# Designing a nanobody against a bacterial DUF6036 domain-containing protein

The target is a bacterial DUF6036 domain-containing protein.

Target sequence: MLSAKQIQELFEVLNQKLFEQGEIGEIGIIGGAVMCLVYQTRQATRDIDAIFHPSHVIRKLADEIATEYHLDSDWLNDAAKGYLRDSFQKEDVLQLSNLRVWAPEPSYMLSMKCMSARWDTHDREDVISLIRHLKLKNAKQVFEIIESFYPKNKIPPKTQFFIEEVFENLK

Starting nanobody, numbered sequentially like the target: EVQLVESGGGLVQPGGSLTLSCAASGFTFSISMMAWYRQAPGKKRELVAFILRSGKAAYMDSVKGRFTISRDNAKNSVYLQMNSLRAEDTAVYYCAAYMLFQRGPSWGQGTLVTVSS

The predicted pose of the binder on its target:
Amino acid sequence: MLSAKQIQELFEVLNQKLFEQGEIGEIGIIGGAVMCLVYQTRQATRDIDAIFHPSHVIRKLADEIATEYHLDSDWLNDAAKGYLRDSFQKEDVLQLSNLRVWAPEPSYMLSMKCMSARWDTHDREDVISLIRHLKLKNAKQVFEIIESFYPKNKIPPKTQFFIEEVFENLK
Amino acid sequence: EVQLVESGGGLVQPGGSLTLSCAASGFTFSISMMAWYRQAPGKKRELVAFILRSGKAAYMDSVKGRFTISRDNAKNSVYLQMNSLRAEDTAVYYCAAYMLFQRGPSWGQGTLVTVSS
């Protein structure tokens, strides 16, 4: 499990390795790492789900870091990159000498979490936290946000039921 | 508000030494990566050295072995010890601090180092 402190320290290590190779890197973080580092609503996350460029350089350096720091080989991974939309705004998280880290705007984070095929307890808590951060008052506002990024017919029925339930419990 | 105040610049002969200091306030110094940059006339600002929160440091190739960056978290200060100075080290030197949720570092005002006979 990676805490916000550990995530930041690993990005600093990655920055040093990029500097030593004369490379510039960019990482967009998503999922639990955003909730841990940006919104501070999770204490830790299993891994850093991300997109990164240059892919081959960062993947190689991430493998070296995994060995040196005794981390899982997938501590930094891009497994979800094929599911990302390309019409969201990026928010700065950390700009170092050789590494830029960003996260999606909170509306897109909420939409991604809502569209997930599998919901665990953390995913439900993350959705509630993002609803509060965005100061959303009803389920309709949540669906309008999701529909700005995703086709309406793709919204899972579980998501619809859960969002309505959230606002029933908040009243 | 973030404040970074450099000091210690001046005129020095080739082969000489100089110590730059940067006093920091307005942020959590102990968890921030700190750096020294320099800018010579007519050139782009370039990274000279950085130091991680852990105390690990990295240097540009041309200053390796001659410059040492260090930090004192108790004094919220970062230092650059410059030895075996050369004419090409002449520049304005800037302290930089890296913090979450901002685009790029916070900068000091700079201190001038002139290496001349």

All structures and effects on binding here are computed, so they are plausible estimates rather than measurements.

## The rim of the interface in CDR2 and CDR3

The first variant changes the binder's A to L at position 57 and Q to R at position 102. Its predicted affinity falls far below that of the starting nanobody, which remains the working design. Binder A57 only grazes target Q16, and binder Q102 only grazes target D92 and Q95. The variant cannot be placed reliably on the target, and such faint contacts do not explain why.

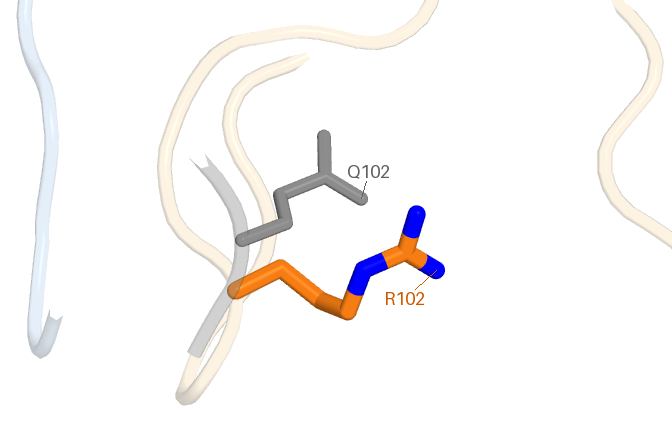
Q to R at position 102, overlaid on the earlier pose, with the old side chain gray and the new one orange; target residues, blue in close-ups, are too distant to appear. These views use one predicted model apiece and draw its polar contacts as dashes; the description keeps to bonds found in a majority of the models.

Changing A to Y at position 58 and Y to V at position 59 leaves the modelled hold on the target much looser. Binder A58 rests against Q16 and F19 on a target helix, while binder Y59 just brushes that phenylalanine. No dependable pose emerges afterward. Tyrosine may be too large for the alanine's place, although either change could be responsible.

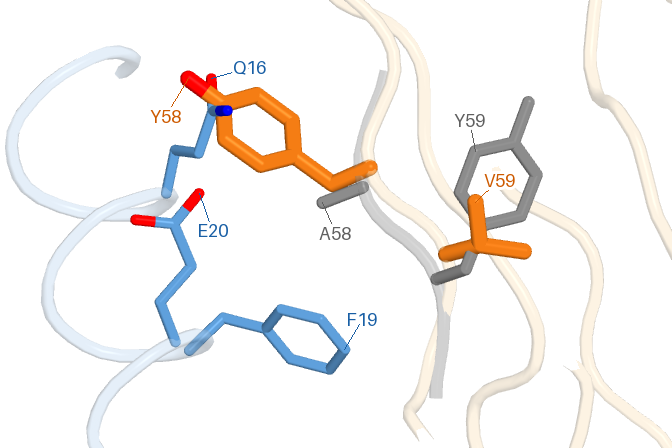
A to Y at position 58 and Y to V at position 59, overlaid on the earlier pose beside target Q16, F19 and E20.

## Around target Q8 and E12

Versus the working design, a variant with L to V at position 100 is predicted to bind better, and the change is kept. The leucine in CDR3 packs against target Q8, V93 and L94, whereas the shorter valine hardly reaches them. Meanwhile, binder R53 gains packing and a backbone hydrogen bond with target E12. The benefit may therefore be indirect, with CDR2 settling more closely against the helix.

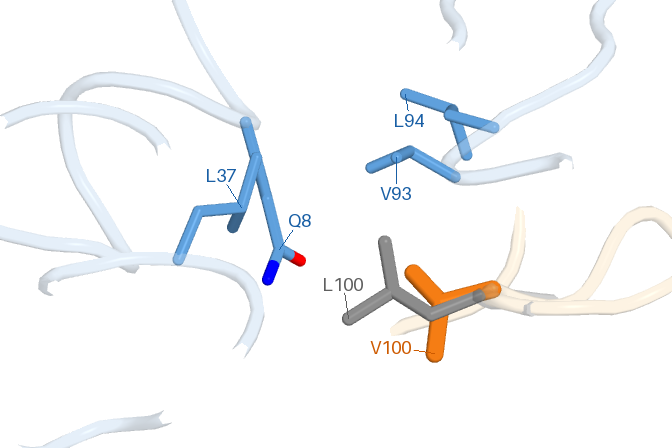
L to V at position 100, with target Q8, L37, V93 and L94.

A variant pairing R to T at position 53 with Q to R at position 102 is expected to bind far more tightly, and it becomes the working design. Binder T53 gives up arginine's salt bridge to target E12 and hydrogen bond to target Q8. It keeps the packing and backbone hydrogen bond with E12 and adds another hydrogen bond there, a role suited to a short hydroxyl side chain.

Elsewhere, binder I31 gains a backbone hydrogen bond to target Q8, and binder R103 forms a salt bridge with target D92. Position 102 stays at the fringe, so the contacts point toward threonine as the cause without isolating it.

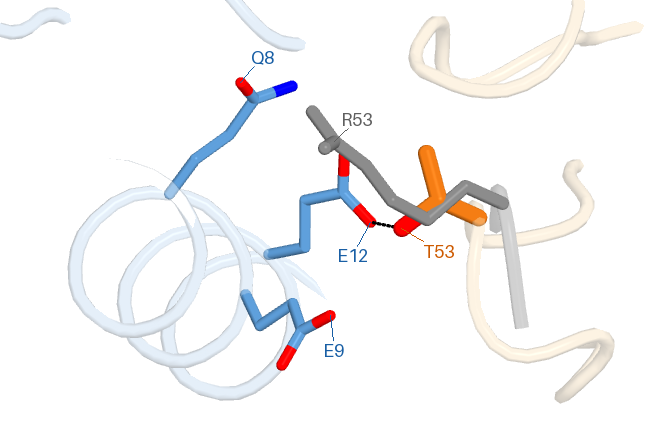
R to T at position 53, with target Q8, E9 and E12.

## The helix face and the neighboring hydrophobic patch

With A to H at position 57 and A to W at position 58, predicted affinity drops sharply. The alanines lie by target Q16, with binder A58 also against target F19, and the variant has no convincing placement. Both large rings tried at position 58 accompany a loss, which suggests limited room, though neither is tested alone.

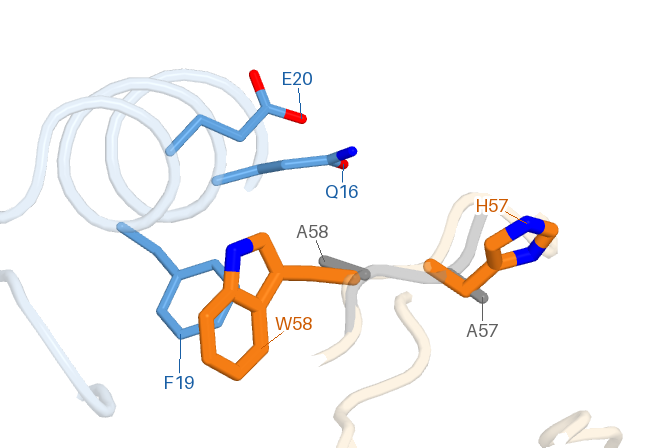
A to H at position 57 and A to W at position 58, overlaid on the earlier pose near target Q16, F19 and E20.

Changing T to Y at position 53 and F to W at position 101 greatly loosens the computed hold. Binder T53 hydrogen bonds to target E12, while binder F101 packs against target V38 and V93 and pairs its backbone with that of V93. With both enlarged, the pose becomes uncertain, possibly because one or both sites are crowded.

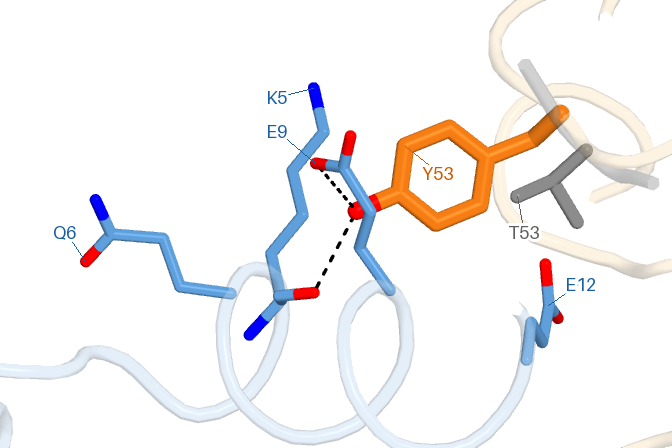
T to Y at position 53, with target K5, Q6, E9 and E12.

Compared with the working design, a variant with I to D at position 31 and V to Y at position 100 is predicted to bind better. Both changes are carried forward. Where valine only skims the surface, binder Y100 lies against target Q8, L37, V93 and L94, and binder G104 gains a backbone hydrogen bond to target Q95. Position 31 loses its backbone hydrogen bond to target Q8 and makes no lasting contact.

The tyrosine is thus the likelier contributor. Since leucine fares worse than valine, size alone is not the explanation; a flat ring may fit this largely hydrophobic patch better than a branched chain.

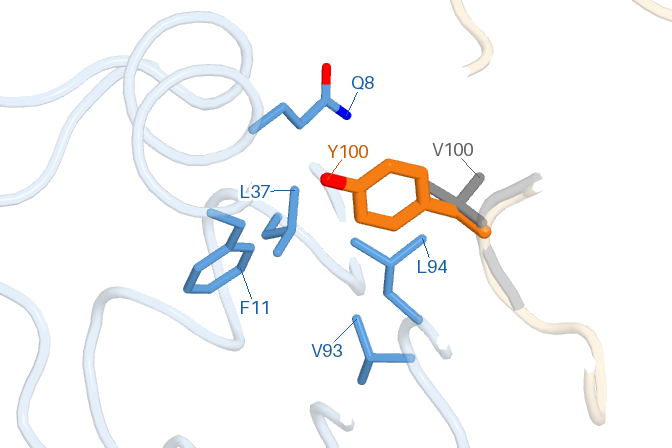
V to Y at position 100, with target Q8, F11, L37, V93 and L94.

Taken alone, T to H at position 53 is expected to make binding far weaker. Histidine retains the packing and both kinds of hydrogen bond with target E12, and it also reaches target E9. The contacts do not explain the loss, although it fits a preference for a small residue here.

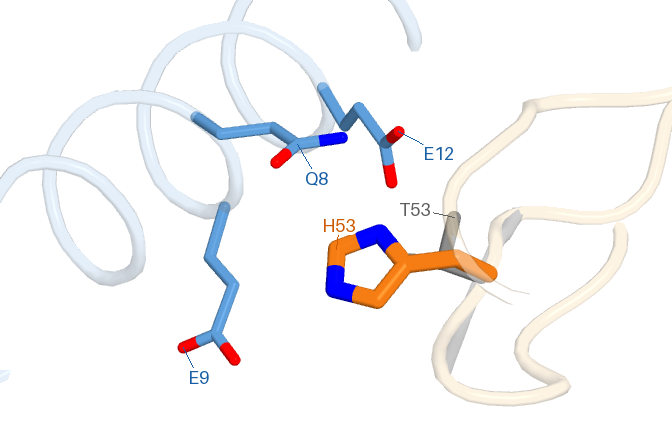
T to H at position 53, with target Q8, E9 and E12.

## CDR3 along the target strand

With Y to H at position 98 and Y to F at position 100, predicted affinity is roughly maintained, and the working design stays as it is. Binder Y98 packs along target Q95, L96 and S97; histidine keeps the L96 contact and hydrogen bonds to the Q95 backbone. Binder D31 also gains a backbone hydrogen bond to target Q8. Phenylalanine at position 100 meets the same partners as tyrosine, suggesting that the ring matters more than its hydroxyl.

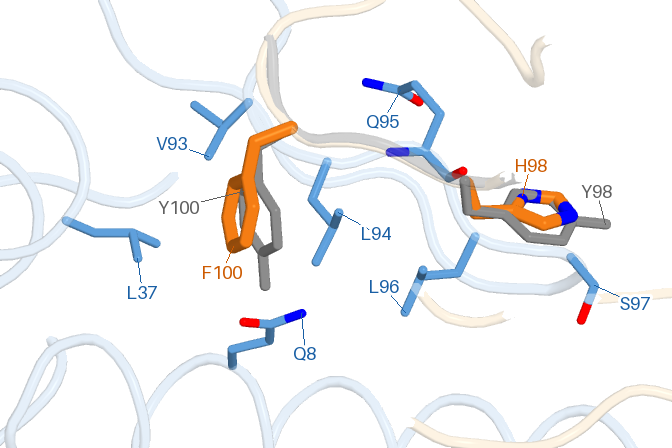
Y to H at position 98 and Y to F at position 100, with target Q8, L37 and V93 through S97.

Changing Y to E at position 100 leaves the modelled hold much looser. The ring that covers target L37, V93 and L94 is gone, and no reliable pose remains. A carboxylate is costly to remove from water, and these nonpolar side chains probably offer little in return.

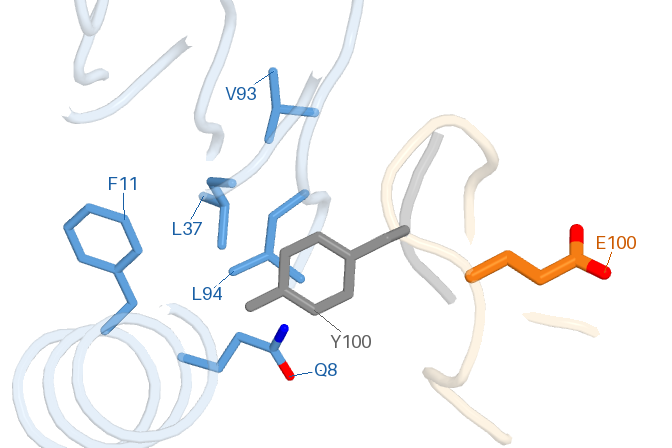
Y to E at position 100, with target Q8, F11, L37, V93 and L94.

Against the working design, a variant with Y to Q at position 59 and F to E at position 101 is predicted to bind far worse. Its placement is unresolved. Binder Y59 has little contact to lose, but binder F101 sits on target V38 and V93. A charge beside these valines is a plausible cause, though the change at position 59 may contribute.

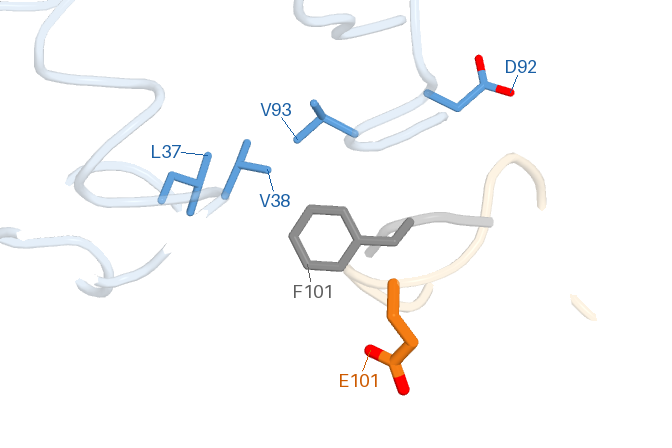
F to E at position 101, overlaid on the earlier pose with target L37, V38, D92 and V93.

## CDR2 and the flanks of CDR3

A variant combining T to Y at position 53 with M to F at position 99 is expected to bind far less tightly. It replaces the threonine that hydrogen bonds to target E12 and a methionine that merely brushes target V93 and L94, and it yields no trustworthy pose. A ring at position 53 again accompanies a large loss, although the effect of position 99 cannot be separated.

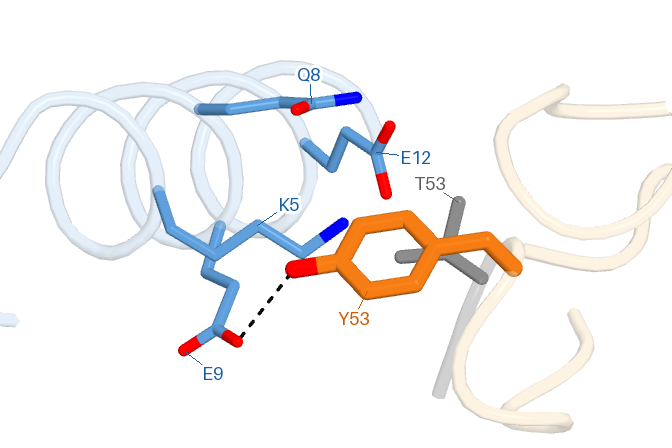
T to Y at position 53, with target K5, Q8, E9 and E12.

With A to H at position 57 and M to L at position 99, computed affinity is about the same, and neither change is adopted. Binder H57 makes a backbone hydrogen bond to target Q16, while binder A58 loses its packing there. Position 99 remains peripheral. Since histidine is tolerated here, the earlier loss with binder H57 and W58 more likely stems from the tryptophan.

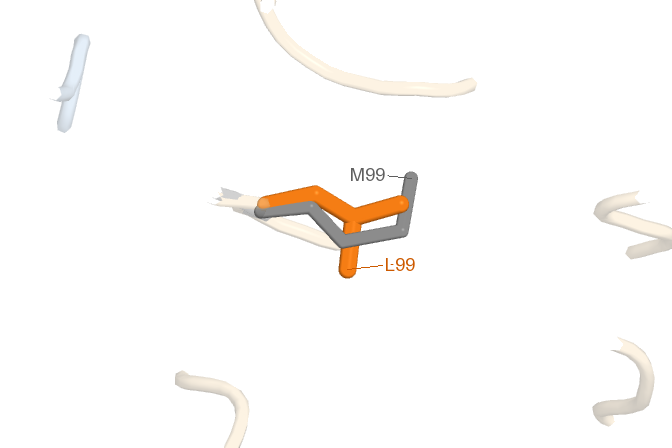
M to L at position 99, with no target residue near enough to be drawn.

Changing Y to M at position 59 and R to H at position 102 leaves the predicted hold far looser. Binder Y59 only grazes target F19, as binder R102 does target D92, yet the variant has no well-defined pose. Direct contacts do not account for this result.

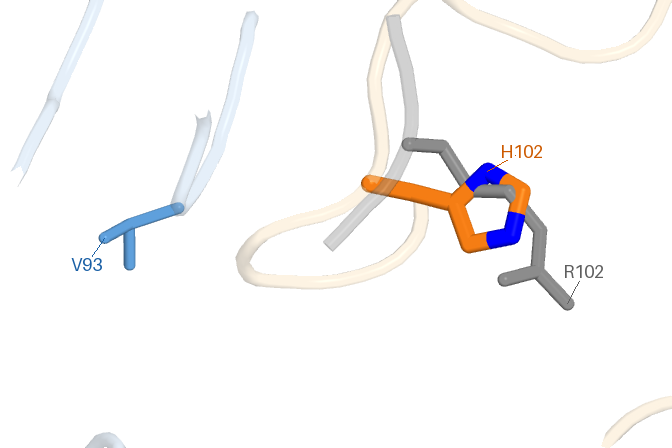
R to H at position 102, overlaid on the earlier pose near target V93.

Relative to the working design, a variant with Y to D at position 100 and R to N at position 102 is modelled as binding far worse. Binder Y100 packs broadly where binder R102 scarcely touches, and without them the placement is uncertain. As with glutamate, an acid probably suits the hydrophobic patch poorly, though this time a second change may share the blame.

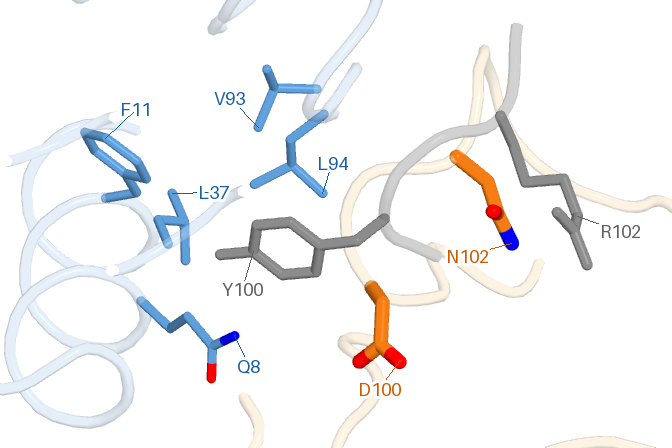
Y to D at position 100 and R to N at position 102, overlaid on the earlier pose with target Q8, F11, L37, V93 and L94.

Taken together, F to N at position 50 and Y to W at position 59 are expected to weaken binding. Binder F50 packs against target Q16 and F19, whereas asparagine offers only a hydrogen bond to Q16. Position 59 still makes only a glancing contact.

The pose also shifts. Binder D31 gains a salt bridge with target K5, binder L47 reaches target S97, and binder M33 moves from target L96 to E12. Binder T53 loses its hydrogen bonds to target E12. The new contacts apparently fail to make up for those lost.

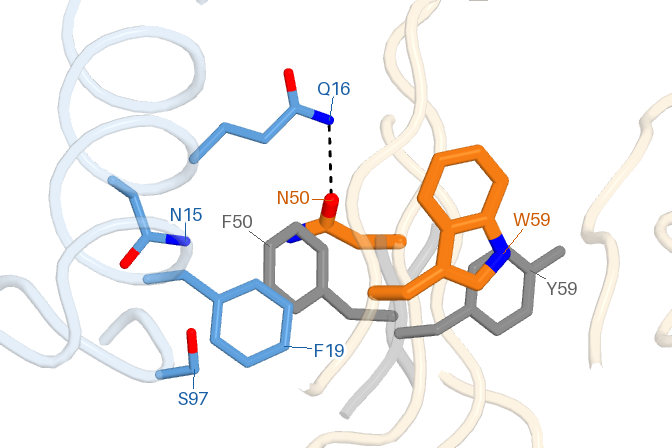
F to N at position 50 and Y to W at position 59, with target N15, Q16, F19 and S97.

## The whole interface

The best design overall carries I to D at position 31, R to T at position 53, L to Y at position 100 (by way of V), and Q to R at position 102. It is predicted to bind far better than the starting nanobody, with a confidently modelled interface.

Final sequence: EVQLVESGGGLVQPGGSLTLSCAASGFTFSDSMMAWYRQAPGKKRELVAFILTSGKAAYMDSVKGRFTISRDNAKNSVYLQMNSLRAEDTAVYYCAAYMYFRRGPSWGQGTLVTVSS

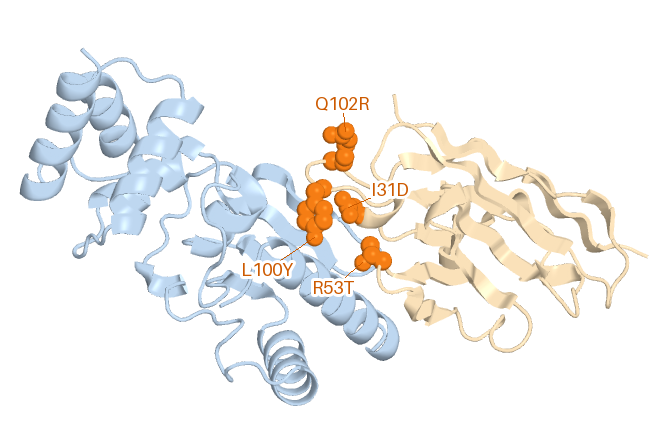
The final complex, with the target pale blue, the binder pale orange and the side chains that differ from the start as orange spheres.

Along the target strand and its hydrophobic patch, the predictions favor an aromatic CDR3. Binder Y100 covers target Q8, L37, V93 and L94, and phenylalanine appears able to substitute. Binder F101 rests on target V38 and V93, while binder Y98 and M33 meet target L96. Backbone hydrogen bonds join binder F101 and G104 to target V93 and Q95, respectively.

Along the helix, they favor a small hydrogen-bonding residue at position 53, where threonine joins binder L52 against target E12. Target F19 is best served by nonpolar neighbors: binder L47, the aromatic F50 and the small A58.

They disfavor acids at position 100 and rings at position 53. Less certainly, because the evidence comes from paired changes, they also argue against bulk at position 58, an acid or a larger ring at 101, and a small polar residue at 50. Binder Y59 is best retained despite its faint contact, since every variant that replaces it is predicted to bind worse.